Engineer: The target is a bacterial non-specific serine/threonine protein kinase, possibly just one domain: MAKDILHVGGFTILRRIGTGARSTIYLATDDEDKTKVALKRVIFQRPEDLRIFEQVQTEFKVARRLDHPYIRKCHKLKKVRSMLKVKEMLLAMEYFDGKNLEDCPTLSLGDVLLVFRMIATALNAMHQQGYVHCDVKPNNILMSKSGSIKIIDLGQSCRIGTVKRRIQGTPDYIAPEQVRRKPLGPKTDIFNLGATMYWAMTGKHAPTLIPKKNKFGLPVTEPRRAPNEIKKRIPVGVSKLVMDCIEDDPANRPRNMMTVISRLDLMVHSILAAR

The starting design is a 94-residue minibinder: DEETLRETERLYRAGQRVIEEFRERGITPETLRRFLDIQAKRGKLRAGAPSVELENFINDKMTQLYHILFKLRILQGGAPPKSDDDAYPIGKRR

Predicted starting complex, target first:
Amino acid sequence: MAKDILHVGGFTILRRIGTGARSTIYLATDDEDKTKVALKRVIFQRPEDLRIFEQVQTEFKVARRLDHPYIRKCHKLKKVRSMLKVKEMLLAMEYFDGKNLEDCPTLSLGDVLLVFRMIATALNAMHQQGYVHCDVKPNNILMSKSGSIKIIDLGQSCRIGTVKRRIQGTPDYIAPEQVRRKPLGPKTDIFNLGATMYWAMTGKHAPTLIPKKNKFGLPVTEPRRAPNEIKKRIPVGVSKLVMDCIEDDPANRPRNMMTVISRLDLMVHSILAAR
Amino acid sequence: DEETLRETERLYRAGQRVIEEFRERGITPETLRRFLDIQAKRGKLRAGAPSVELENFINDKMTQLYHILFKLRILQGGAPPKSDDDAYPIGKRR
């Protein structure tokens, strides 16, 4: 059976490679220069899709101002109109052949720390440009088979100091200031990173201000357990760094991402040298 | 495999260049450890804070070196955990 060739907005669709809540990501070629791209397609079907359109526009705007090897680039944004109404958006992005962290194989602790050291470097670069990612989580980090890393999905990114009008973030990783709708900054990404490290080391989610529910639909608040209380082989210094990152009060978190990076470097050196 | 060996040698040479850049600046392992310790505690007043230029150089080169080390570990098949207690599952859920 021959496959139909799908053409959309100047792109030739090769296959689907991902699906979001209201978006689909394709592997495609740009008809203009024949380059391979990741193409995010959002079709307007409901009024709430305007929020998704806003996020795609934000992702393009922010990504174009960043130039970092660990942050996925965006090339162009196309709006497809019917009459005067935008009916869909196409965001052409750098193609990166990798898996999100949730789908990656297990690693040693030293290698986990190396992965997060690279993620922290990319986030620091965003902060130096005056932006906060605001949605750091395992699904927004890609790793290739060769160990290359890309941070993706800048749709919730904002300027340092932004106060958002609604709660935005991923419940399992969301910082207190995101829930409370307070000014966002580099320490917001530090919290999200810390929650991601907590998951990567323990297989469990750190508590956030959005409570989890039990099988009866009732809210459950669990005690905060340090990573080394769950996995005793985690060194106390590693466990302390993670817990410092997820402190409720931003003033009690590491001062900036460079502090996080430097603490990671000391721990990586210690762990890899001992082995 | 020949492609794997070629990439391994490329990464090894890149790592050696980073080490030489540290050596050219007189940055010893002890100096580097002291710098990282100060950086980890930055947020309080203390003596010995490095210049912004030196801080940026060290961070850039450490990033390159650690990324090279990570890729070398991946190419060699990784170091599988010795037991389930040593496994750290990025993405594992049961």

How does it sit?

Analyst: Every structure and effect on binding here is a computational prediction, not a measurement. The binder's third helix lays Y66, H67 and F70 across a patch including target Y70, L114 and M118, while binder R73 forms a salt bridge with target D111. Helix 2 rests near target S262. The binder's tail loop tucks Y88 and I90 against hydrophobic target residues, including L109, V112 and W199.

Engineer: Does F22->M in helix 1, with P89->F in the tail, bind better or worse?

Analyst: Better; predicted binding improves, and this becomes the working design. P89 only grazes the target, whereas F89 rests against target T106 and forms a backbone hydrogen bond with target A200. Replacing proline frees a backbone NH, which may help. Neither residue at binder position 22 makes a lasting contact, but the mutations aren't tested separately.

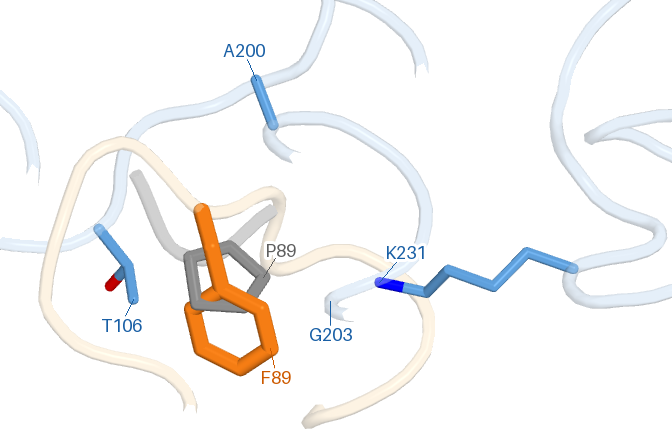
P89->F is shown with the old side chain gray, the new one orange, and target T106, A200, G203 and K231 blue. The close-ups each come from a single predicted structure, whose polar contacts are dashed; the discussion ignores those that don't recur across predictions.

Engineer: Are L69->V in helix 3 and K92->E in the tail likely to reinforce the interaction?

Analyst: No, it's predicted to stay as is, so neither is kept. The shorter valine loses target L114, and the glutamate gives up the lysine's packing and backbone hydrogen bond with target E102. Those contacts appear dispensable here.

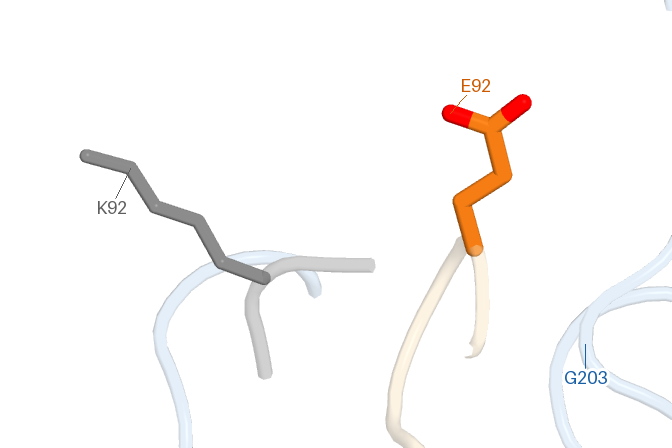
K92->E is shown near target G203, with the old binder overlaid on the new pose.

Engineer: Is R73->K in helix 3, with D85->Y and R93->M in the tail, a neutral change?

Analyst: No, it's predicted to be highly detrimental, and is dropped. K73 loses the salt bridge to target D111, and neither new tail residue holds a contact. The pose shifts, and binder D86 loses its bridge to target R233. Lysine keeps the charge, so arginine's reach and forked tip may matter, though any of the three mutations could contribute.

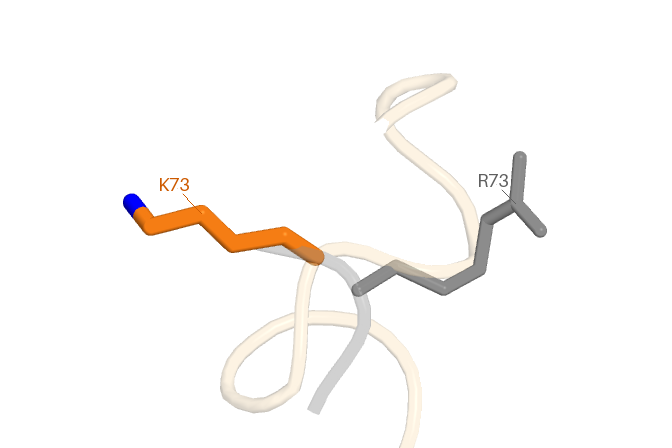
R73->K is shown with the old binder overlaid on the new pose and no target residue near enough to draw.

Engineer: Would Y88->V and G91->R in the tail bind better or worse?

Analyst: Neither; predicted binding is about the same, and the working design stands. Valine only brushes the region around target M201 where tyrosine packs. Arginine loses glycine's backbone hydrogen bonds to target L101 and C104. The contacts don't explain why these losses cost so little.

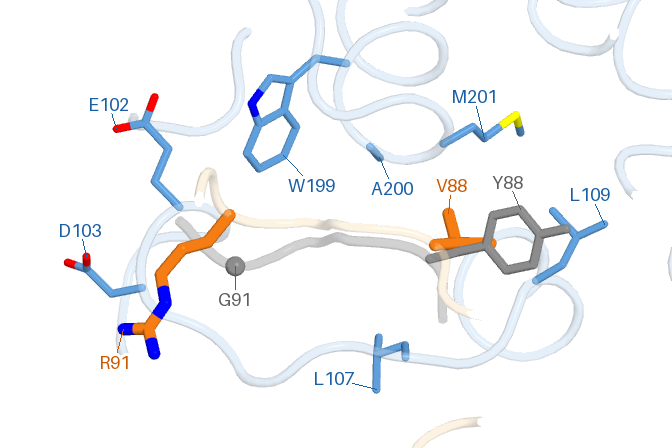
Y88->V and G91->R are shown among target E102, D103, L107, W199 and M201.

Engineer: Should P80->Y and S83->D, earlier in the tail, reinforce the interaction?

Analyst: Yes, it's predicted to be reinforced, and both carry forward. Neither old residue has a stable contact. Now Y80 lies against target L107, and D83 pairs with the positive target R233 as binder D86 lets go of it. Binder A79 also gains a backbone hydrogen bond to target S108. Together, the mutations may anchor this stretch better.

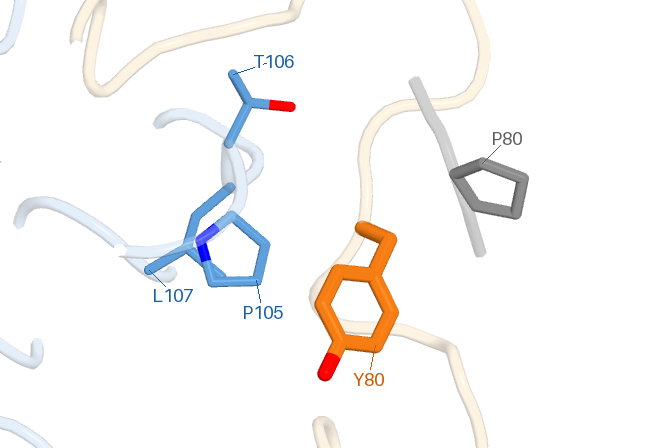
P80->Y is shown beside target P105, T106 and L107.

Engineer: Are A79->Y and P81->L, in that same stretch, neutral?

Analyst: No, they're computed to be detrimental, and aren't kept. Y79 loses alanine's backbone bond to target S108 and its contact with target D111. L81 loses proline's packing against target T106 and L107, and binder Y80 comes away too. Compact residues may be what lets this segment lie close.

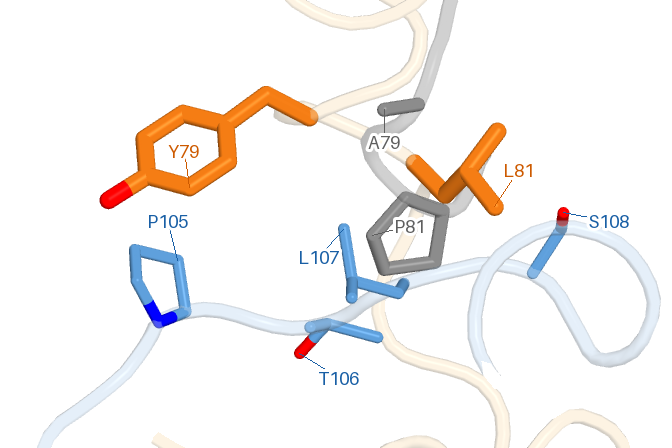
A79->Y and P81->L are shown by target P105 through S108, with the old binder overlaid on the new pose.

Engineer: Take R42->L in helix 2, L69->F in helix 3 and G78->T in the tail. Better or worse?

Analyst: Far better; predicted binding improves greatly, making this the working design. L69 only skims target L114 and L272, while the larger phenylalanine packs against both. Binder L36 also gains target H269, L272 and A273. L42 has no lasting contact, and T78 just grazes target D111. Filling a hydrophobic gap with F69 is a plausible cause, but no candidate isolates it.

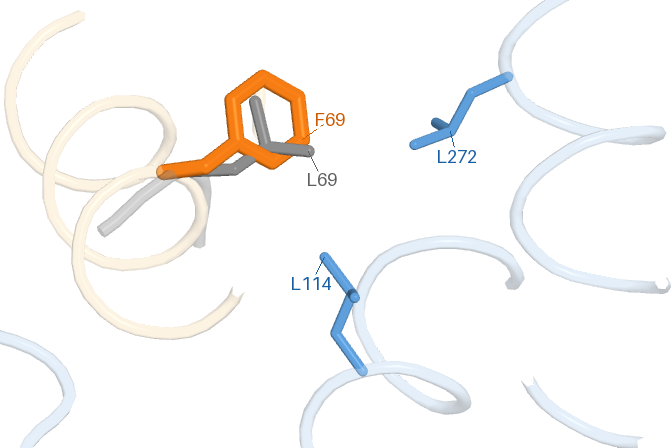
L69->F is shown with target L114 and L272.

Engineer: Are the tail mutations D85->G, Y88->V and I90->V likely to strengthen the interaction?

Analyst: No, it's expected to hold level, so none is adopted. G85 trades a salt bridge with target R233 for a backbone hydrogen bond. V88 keeps target L109, V112 and M201 but sheds tyrosine's other contacts, and binder position 90 moves from target G203 to L101.

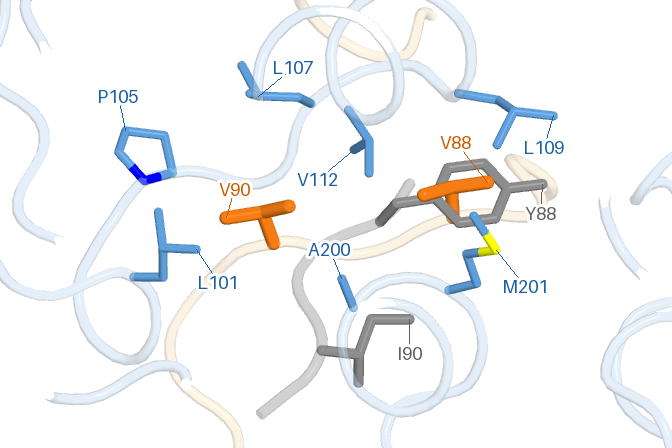
Y88->V and I90->V are shown among target L101, L109, V112 and M201.

Engineer: Is D85->E with I90->Y neutral for binding?

Analyst: Yes, neutral as modelled, and the working design stays. E85 still touches target R233, without the salt bridge. Where isoleucine meets only target G203, Y90 spreads across target A200 through G203 and hydrogen-bonds to target K231. The gain and loss may cancel, or both may be minor.

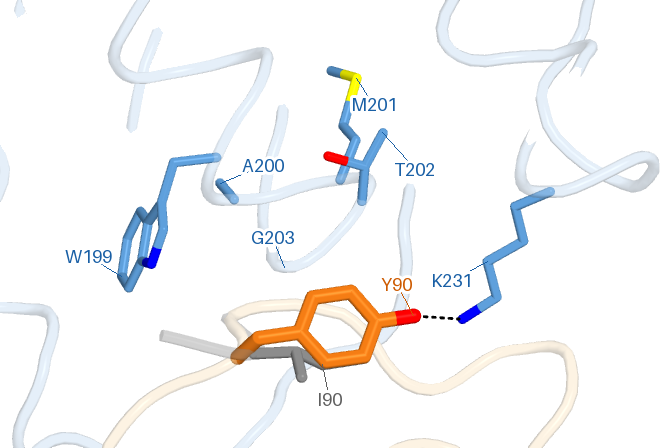
I90->Y is shown with target W199 through G203 and K231.

Engineer: Does D86->N with Y88->V, also in the tail, bind better or worse?

Analyst: Neither; the prediction is about the same, so they aren't retained. Uncharged N86 loses a salt bridge to target R275 and hydrogen-bonds to target R233 instead. V88 again keeps target L109, V112 and M201, suggesting that a small hydrophobic residue suffices.

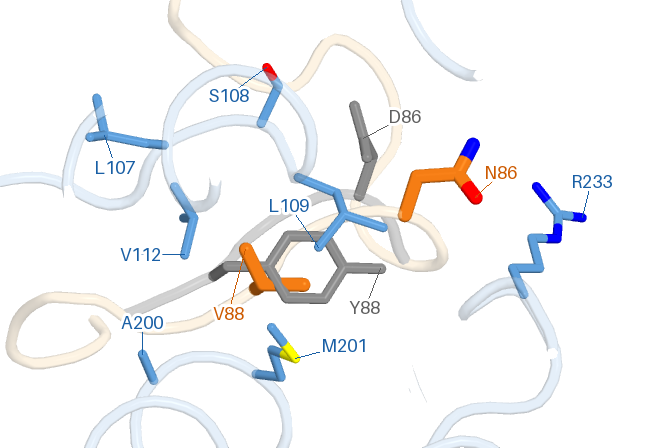
Y88->V and D86->N are shown near target S108, L109, V112, M201 and R233.

Engineer: Would Y66->E and K71->E in helix 3 reinforce the interaction?

Analyst: No, it's predicted to change little, and neither is kept. E66 gains a salt bridge with target R117, but loses target V268 and sits near the negative target D265, which may offset the gain. E71 preserves lysine's hydrogen bond to target S148.

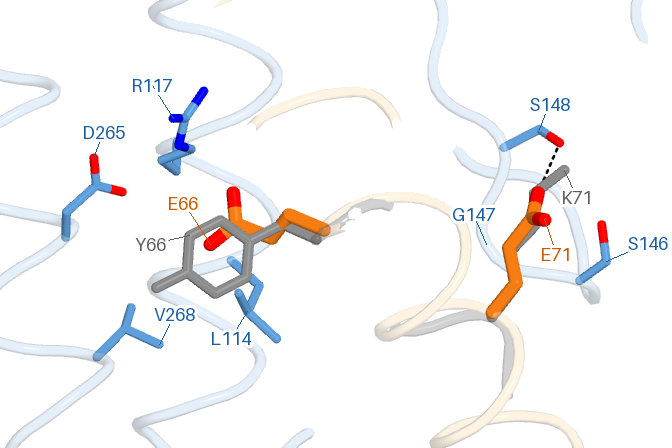
Y66->E and K71->E are shown with target L114, R117, S148, D265 and V268.

Engineer: Is N59->P in helix 3, with A79->Q in the tail, neutral?

Analyst: No, it's modelled as detrimental, and is set aside. Proline still touches target M258 but loses asparagine's hydrogen bonds to target R117 and T121, and may strain the helix. Q79 keeps the backbone bond to target S108 while its packing moves from target D111 to L107. Either mutation could be responsible.

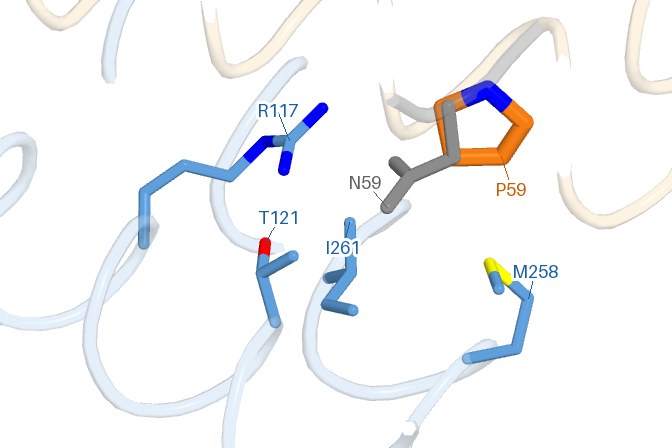
N59->P is shown near target R117, T121, M258 and I261.

Engineer: Is L32->V in helix 2, with I90->L in the tail, better or worse?

Analyst: Neither; computed binding is similar, leaving the working design unchanged. V32 settles against target L272, which leucine only brushes, and binder position 90 switches from target G203 to L107. Both swaps preserve hydrophobic character, which may explain the tolerance.

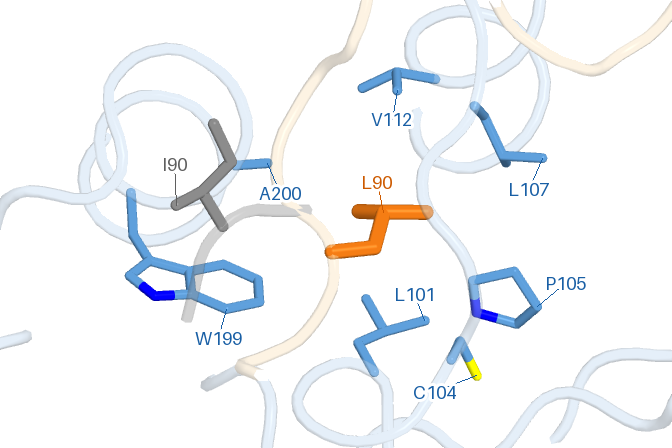
I90->L is shown near target L101, L107, V112 and W199, with the old binder overlaid on the new pose.

Engineer: Are D85->W and F89->L in the tail likely to reinforce binding?

Analyst: No, it's expected to remain as is, and neither is adopted. W85 lies against target R233 but cannot form aspartate's salt bridge. L89 loses target V112, V115 and F116, yet keeps target L101, L107 and W199 and the backbone bond to target A200, which may be enough.

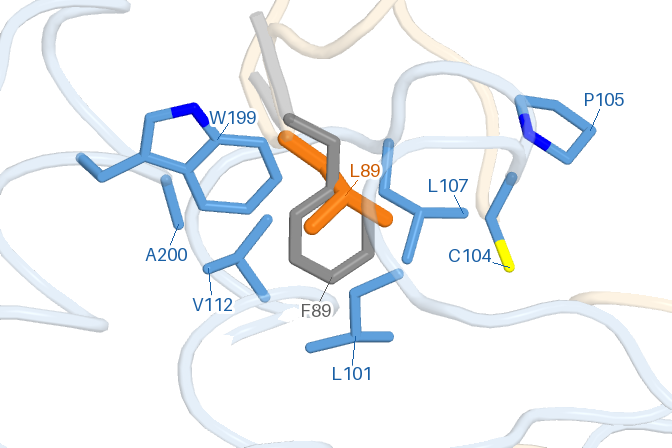
F89->L is shown among target L101, L107, V112, W199 and A200.

Engineer: Which design comes out best overall?

Analyst: The one carrying F22->M, R42->L, L69->F, G78->T, P80->Y, S83->D and P89->F. It has a confidently modelled interface and is predicted to bind far better than the start: DEETLRETERLYRAGQRVIEEMRERGITPETLRRFLDIQAKLGKLRAGAPSVELENFINDKMTQLYHIFFKLRILQGTAYPKDDDDAYFIGKRR

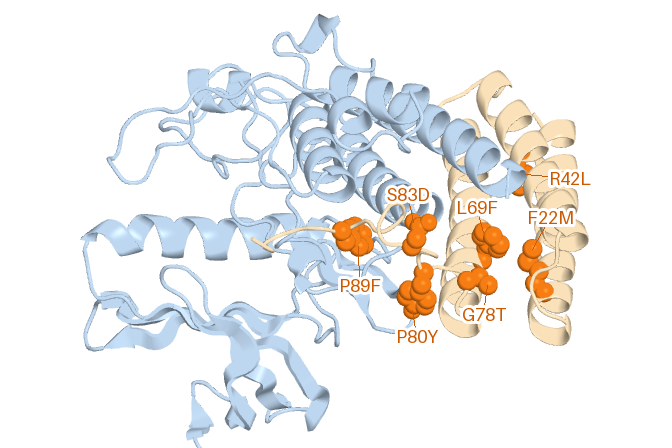
The whole final complex is shown with the target pale blue, the binder pale orange, and side chains that differ from the start as orange spheres.

Engineer: So what does this target want from a binder?

Analyst: The predictions favor a helix with large hydrophobic residues: F69 against target L114 and L272, and F70 against target V115 and M118. Polar binder residues flank them, with N59 and T63 bonding to target R117 and T121, H67 to target Y70, and R73 pairing with target D111. Binder T63, H67 and F70 are never varied, so their case rests on contacts alone.

In the tail, they favor compact A79 and P81 around an aromatic Y80, an acidic residue near target R233, and a hydrophobic residue at 89 whose backbone can bond to target A200. Binder positions 85, 88 and 90 appear tolerant, though only hydrophobic or aromatic residues are tried at the last two.

They disfavor lysine at binder position 73, proline at 59, and bulkier residues at 79 and 81. All those mutations come with others, so each warning is an inference.